The target was a putative zinc-binding protein from Pseudomonadota.

Target sequence: MTHHHNHLPLVYSCSGCSSAAQLANHLAVKLDRAGLAEMSCIAGIGGGVPSLVRKAQEAQAAGRPIMALDGCALACVQACLDSRQVQASVHVQLQKLGVKKVYHEGFVPDQAGALFDRLAAQALELSSRAAGEEAKGCGGHGGCACAA

Starting minibinder sequence: SRHHRRMRRILRELRRLADPDEKDAQRVIDAVEELHEIIEKHEVPNVEALERFLDHLERDAEDAFKRTPRAAKRKIREIKRALREMDRERRRRQ

Predicted starting complex, target first:
Amino acid sequence: MTHHHNHLPLVYSCSGCSSAAQLANHLAVKLDRAGLAEMSCIAGIGGGVPSLVRKAQEAQAAGRPIMALDGCALACVQACLDSRQVQASVHVQLQKLGVKKVYHEGFVPDQAGALFDRLAAQALELSSRAAGEEAKGCGGHGGCACAA
Amino acid sequence: SRHHRRMRRILRELRRLADPDEKDAQRVIDAVEELHEIIEKHEVPNVEALERFLDHLERDAEDAFKRTPRAAKRKIREIKRALREMDRERRRRQ
Repeated sequence: MTHHHNHLPLVYSCSGCSSAAQLANHLAVKLDRAGLAEMSCIAGIGGGVPSLVRKAQEAQAAGRPIMALDGCALACVQACLDSRQVQASVHVQLQKLGVKKVYHEGFVPDQAGALFDRLAAQALELSSRAAGEEAKGCGGHGGCACAA
Repeated sequence: SRHHRRMRRILRELRRLADPDEKDAQRVIDAVEELHEIIEKHEVPNVEALERFLDHLERDAEDAFKRTPRAAKRKIREIKRALREMDRERRRRQ
């Protein structure tokens, strides 16, 4: 049975109050608003909300990309996904990209723009790769396995 | 293909619209170049998502290209047109 997949990545972000967590959330929202990813609720994953956990697990099973955006080394988004047996296609730790943690302050706008462009390119790469894999599988009549 | 050569030409023209020290313009140019690499790399790219990102970059160009914002936006629109034409030709071959 052949299905068209939603190739748009799911994106999950930190929900904390630090500048790095707020930047991760900002980037995820911006990706969603730009139509480059679909943001879903990390709190639902951590809390075990059935429909949200199922969405993430079904996305993984279908080959839909998943992006995890963590603000710091605690990697709470990755931990939440791991707890539900979901492995992100890409895990971004903003601290490793030079983002500093600043209490009660927003993020630096110039840094946000550059990081958005980088994440958008990653989302486009992931969705284009997924689209290419679907086309190969759908075009194969008695052909090769999709997972080569 | 002729679409990739067209896109490369448009990219060269876009790069000439900004000085190397104009950081925001250079960021937009670099993003369009990365997008072209994705289009070139993948046989069946996600054209809808690519167009949405190009729409985002077109809006950014308004503020990023201080002397030449309208010309820069026009070049990005030319990339979008080439992408749509390439996608239409791909669909006809299927």

All structures and effects on binding described here were predicted by a model, and none was measured in a laboratory.

## Mutant 1: A31Q

A31Q, in the binder's second helix, was expected to reduce affinity relative to the starting design, which served as the first reference. Ala31 had rested against the target's Asp117, and with glutamine the model could not place the binder confidently. The longer side chain may have lacked room beside the target helix.

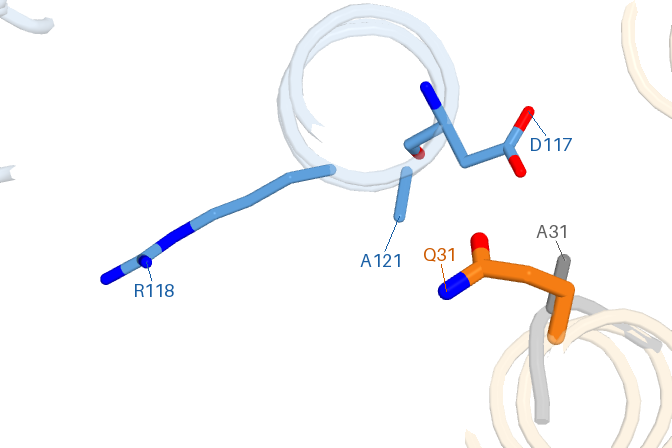
A31Q near target Asp117, Arg118 and Ala121, with the old side chain in gray, the new one in orange and target residues in blue. In every panel, a dashed line is a polar contact in that particular model; the text counts only contacts that most of the models share.

## Mutant 2: V44K

With V44K, the design was far more likely to bind, by the model, and it became the reference. In the loop after the second helix, valine and lysine both lay against the target's Ala135, so the contacts did not explain the gain. A polar side chain may simply have suited this loop better.

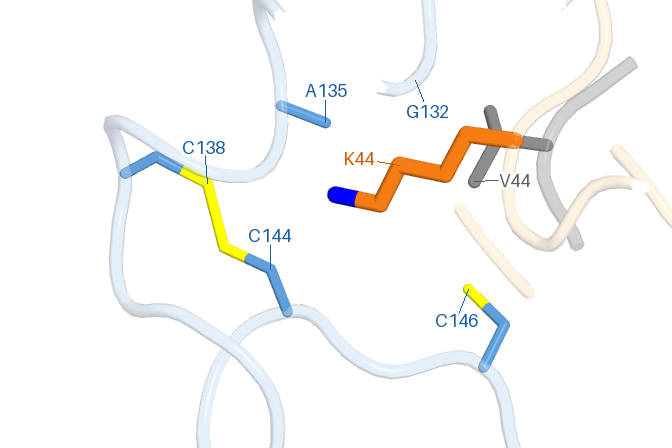
V44K with target Gly132, Ala135 and nearby cysteines.

## Mutant 3: R52M

The predicted effect of R52M, in the third helix, was strongly negative. Arg52 had lain against the target's Gly35 and hydrogen-bonded to its backbone. Methionine is also long and flexible, but its side chain cannot donate that bond, which may be why the mutant had no reliably modelled binding mode.

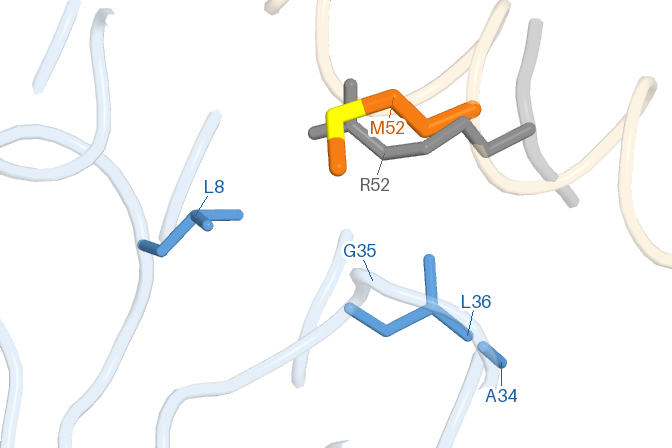
R52M beside target Leu8, Ala34, Gly35 and Leu36.

## Mutant 4: E40R

E40R, in the second helix, was predicted to be beneficial and joined V44K in the reference. Neither glutamate nor arginine kept a consistent contact with the target. However, the binder's neighbouring Lys41 was no longer close to the target's Arg129, so the edit may have indirectly eased repulsion between these positive charges.

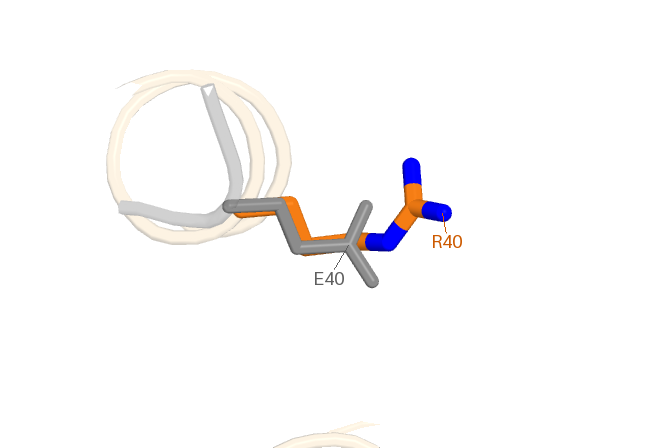
E40R on the binder, with no target residue near enough to be drawn.

## Mutant 5: K41F

K41F was expected to hurt binding badly. From the second helix, Lys41 had formed a salt bridge with the target's Glu125, whereas the mutant's placement was uncertain. An aromatic ring offers a carboxylate no opposite charge, so the lost pairing was a plausible cause.

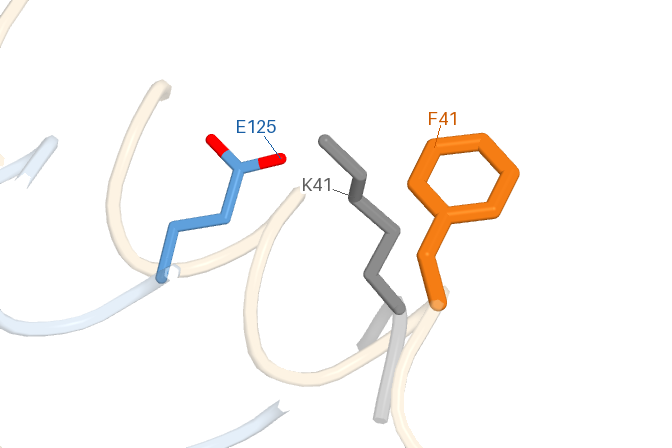
K41F with target Glu125.

## Mutant 6: H42K

At the start of the binder's loop, H42K was predicted to be highly deleterious. His42 had hydrogen-bonded to the target's Glu125 and nestled against that residue, Ser128 and Arg129. With lysine, no dependable complex emerged. Although lysine could in principle pair with Glu125, it lacks the compact ring and might have been repelled by Arg129.

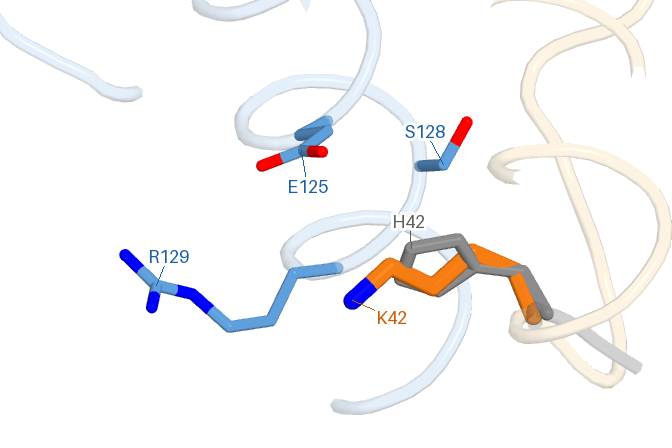
H42K among target Glu125, Ser128 and Arg129.

## Mutant 7: I38F

By the model, I38F made the design much less likely to bind. Ile38, in the second helix, had sat against the target's Ala121, and the model could not settle on an arrangement for the mutant. A large, rigid ring was probably hard to fit between the two helices.

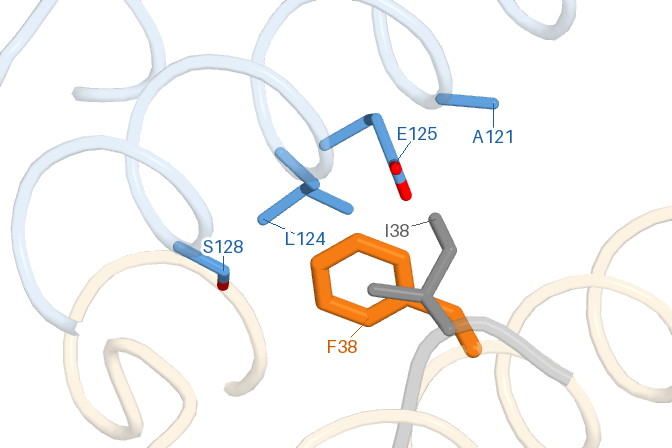
I38F facing target Ala121, Leu124, Glu125 and Ser128.

## Mutant 8: L50I

L50I, in the third helix, was predicted to be roughly neutral, and the reference kept leucine. Both isomers touched the target's Leu124, suggesting that this hydrophobic contact tolerated a change in branching. The binder's Asp60 also came near the target's like-charged Asp117, with no evident net cost.

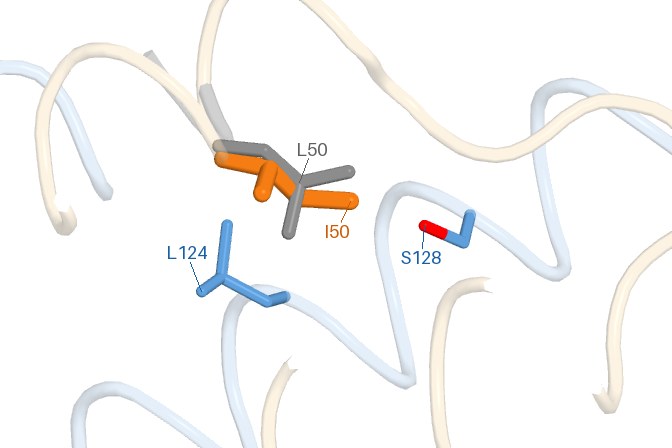
L50I next to target Leu124 and Ser128.

## Mutant 9: R27M

R27M was expected to reduce affinity sharply. Arg27, early in the second helix, had leaned on the target's Ala114, and methionine left the binder's position in doubt. The target's Asp110 and Asp117 make this neighbourhood acidic, so it may have favored arginine's charged, hydrogen-bonding guanidinium group.

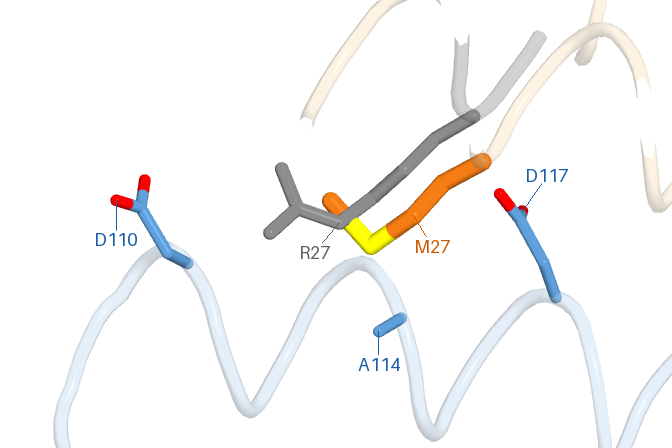
R27M near target Asp110, Ala114 and Asp117.

## Mutant 10: P45Q

The loop edit P45Q had a strongly negative predicted effect. Proline and glutamine each only grazed the target's Ser128, but the adjacent binder residue, Asn46, lost its backbone hydrogen bond to that serine. Elsewhere, binder Ile38 gained contact with target Glu125, and binder Asp60 approached target Asp117. Proline restricts the backbone and may have held the loop in shape for Asn46.

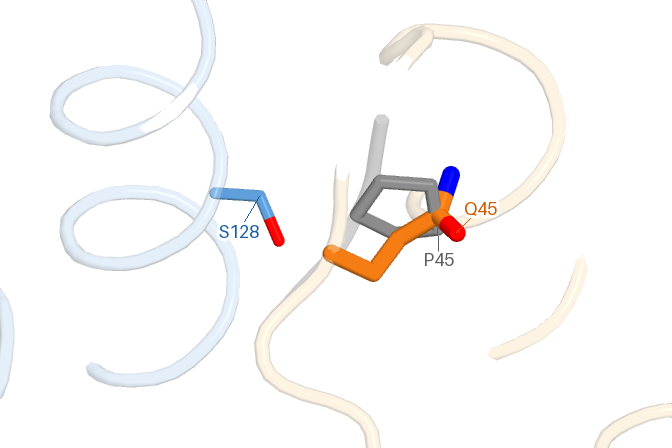
P45Q beside target Ser128.

## Mutant 11: R27K and L57V

Together, R27K and L57V were expected to hurt binding greatly. Lys27 did not maintain arginine's contact with the target's Ala114, and Val57, in the third helix, lost leucine's faint touch on the target's Asp117. Both edits preserved chemical character while shortening the side chain, so reach may have mattered, but their effects could not be separated.

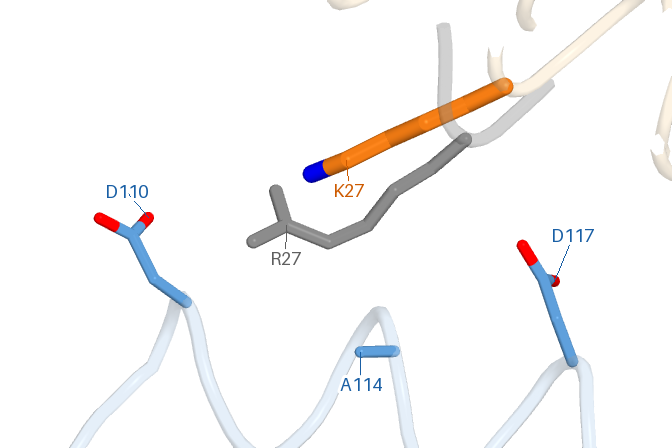
R27K with target Asp110, Ala114 and Asp117.

## Mutant 12: I38M

I38M was predicted to be strongly deleterious. Methionine kept isoleucine's contact with the target's Ala121 and also reached Leu124 and Glu125, so the contacts alone did not account for the result. Possibly a flexible, unbranched chain filled the space less snugly than isoleucine, even while touching more of the target.

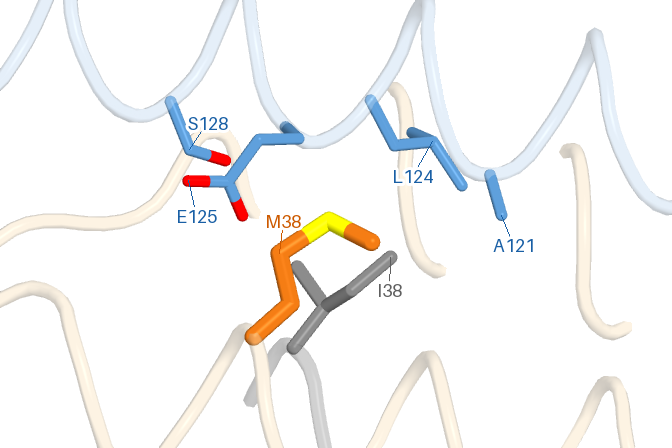
I38M alongside target Ala121, Leu124, Glu125 and Ser128.

## Mutant 13: A49Q

With A49Q, in the third helix, the model rated the design far less likely to bind. Ala49 had only brushed the target's Leu8, Leu36, Leu124 and Ser127. Glutamine pressed against Leu36 and Leu124 and hydrogen-bonded to Ser127 and the Leu36 backbone.

Meanwhile, the binder's Asn46 lost its hydrogen bonds to target Ser127 and Ser128, and like charges drew together: binder Lys41 with target Arg129, and binder Asp60 with target Asp117. Glutamine seemed to have made its own contacts by displacing more valuable ones.

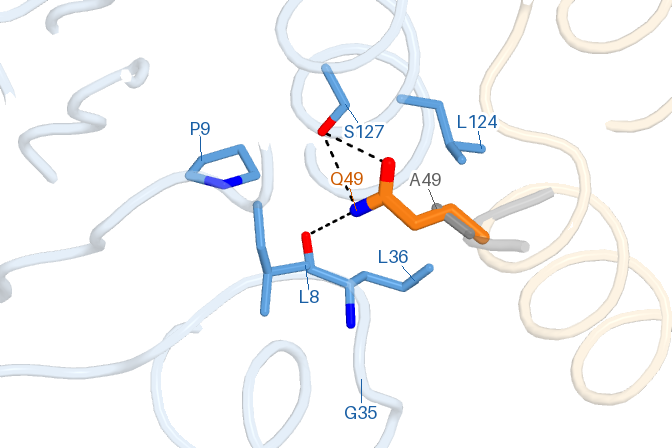
A49Q among target Leu8, Leu36, Leu124 and Ser127.

## Mutant 14: I38V

A large reduction in affinity was expected from I38V. Valine, one carbon smaller, lost the contact with the target's Ala121 and only skimmed Leu124, Glu125 and Ser128, while binder Asp60 moved near target Asp117. Taken with phenylalanine and methionine, this suggested that the site needed both the size and the shape of isoleucine.

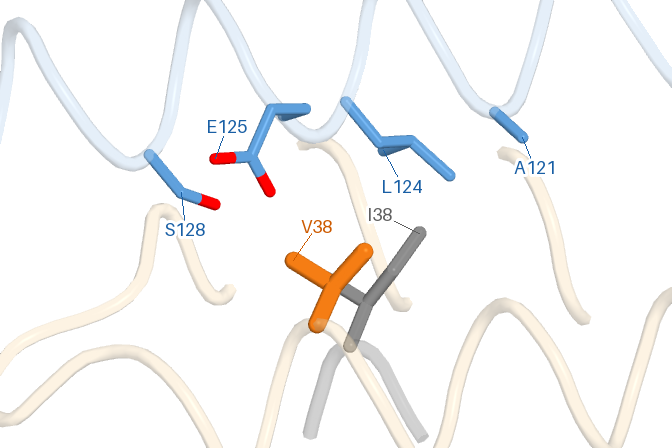
I38V opposite target Ala121, Leu124, Glu125 and Ser128.

## Mutant 15: P45T and A49R

The predicted effect of combining P45T and A49R was strongly negative. Thr45, like proline, hardly met the target's Ser128, while Arg49 traded alanine's light contacts for a firmer one with the target's Leu8. Binder Asn46 again lost its hold on target Ser127 and Ser128, and binder Asp60 neared target Asp117. Either edit could have been responsible, since single edits at both positions had disturbed Asn46.

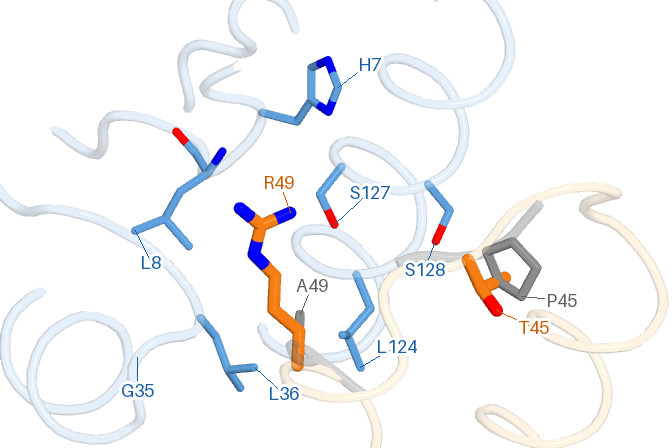
P45T and A49R with target residues including Leu8, Leu36, Ser127 and Ser128.

## Mutant 16: L35V and K44H

The pair L35V and K44H was expected to enhance affinity, and both edits entered the reference. In the second helix, neither Leu35 nor Val35 made lasting contact with the target. In the loop, His44 lay against the target's Ala135 as lysine had. The contacts thus offered no explanation, and neither edit could be credited alone.

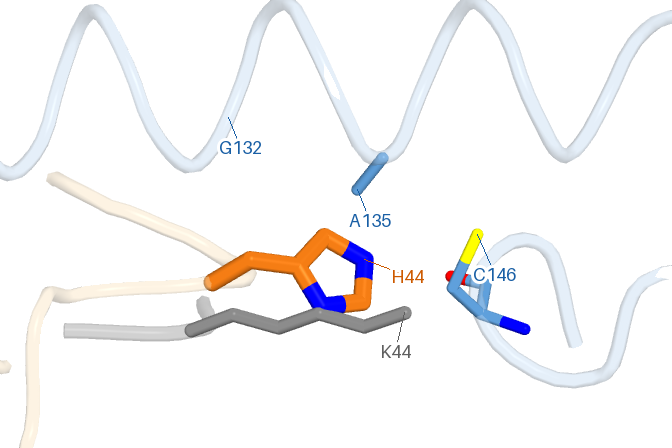
K44H near target Gly132, Ala135 and Cys146.

## Mutant 17: H42N

H42N was predicted to be deleterious. Asparagine still touched the target's Ser128 but lacked histidine's hydrogen bond to Glu125 and its packing against Glu125 and Arg129. Farther away, binder Arg27 no longer rested on target Asp117. The small amide apparently could not cover the surface that the ring had spanned.

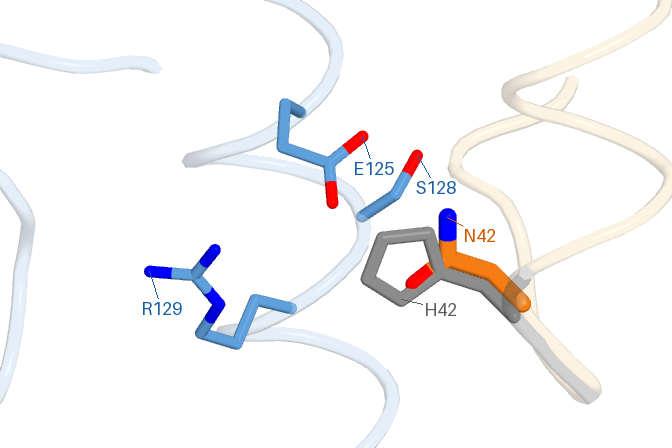
H42N with target Glu125, Ser128 and Arg129.

## Mutant 18: L50A

L50A was expected to help binding and was kept. Alanine retained leucine's contact with the target's Leu124, while the surrounding interface shifted. Binder Val35 now reached Leu124 too, binder His44 met target Gly132, and binder Arg27 hydrogen-bonded to the backbone of target Gly113. In exchange, the binder's Glu34 and Phe53 lost contact with the target's Ala121 and Leu124, respectively. The smaller side chain may have let the binder settle differently along the target helix.

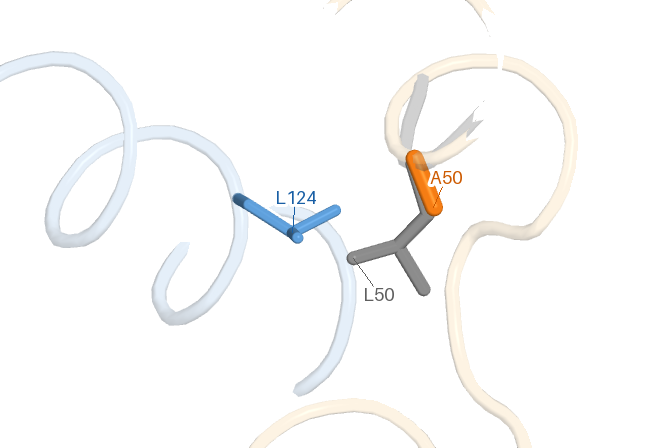
L50A beside target Leu124.

## The final design and the target's preferences

Mutant 18 was the best design overall, differing from the start by L35V, E40R, V44H and L50A. By the model it was far more likely to bind than the starting design, and its interface was predicted with confidence.

Final sequence: SRHHRRMRRILRELRRLADPDEKDAQRVIDAVEEVHEIIRKHEHPNVEAAERFLDHLERDAEDAFKRTPRAAKRKIREIKRALREMDRERRRRQ

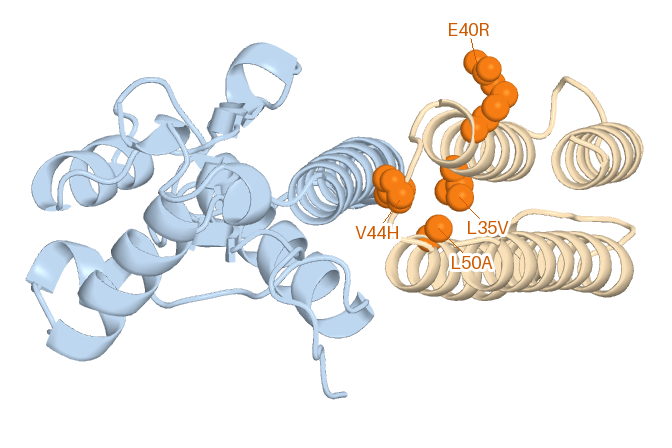
The whole final complex, with the target in pale blue, the binder in pale orange and side chains that differ from the start as orange spheres.

The predictions favored a binder whose second helix followed the target helix beginning at Gly113. They preferred arginine at binder position 27, which in the final design paired with target Asp117 and bonded to the Gly113 backbone, and lysine at 41, paired with target Glu125. Between these salt bridges, they favored a small alanine at 31 and isoleucine at 38, the latter against target Ala121, Leu124 and Glu125.

In the binder's loop, the preferred residues were His42 against target Ser128 and Arg129, a polar residue such as histidine or lysine at 44 beside target Ala135, and Pro45. That proline and the binder's small Ala49 appeared to protect the hydrogen bonds from Asn46 to target Ser127 and Ser128. In the third helix, the model favored alanine at 50 against target Leu124, and Arg52 as a donor to the backbone of target Gly35. The binder's Phe53 covered a patch including target Leu36 and Ala120, and its His56 met target Phe116, though these two residues and Asn46 were never edited.

The predictions argued against replacing the binder's Arg27, Lys41 or Arg52 with hydrophobic residues, enlarging Ala31 or Ala49, or exchanging Ile38, His42 or Pro45. They favored side chains that fitted the existing interface, and extra contacts alone were no guide to predicted affinity.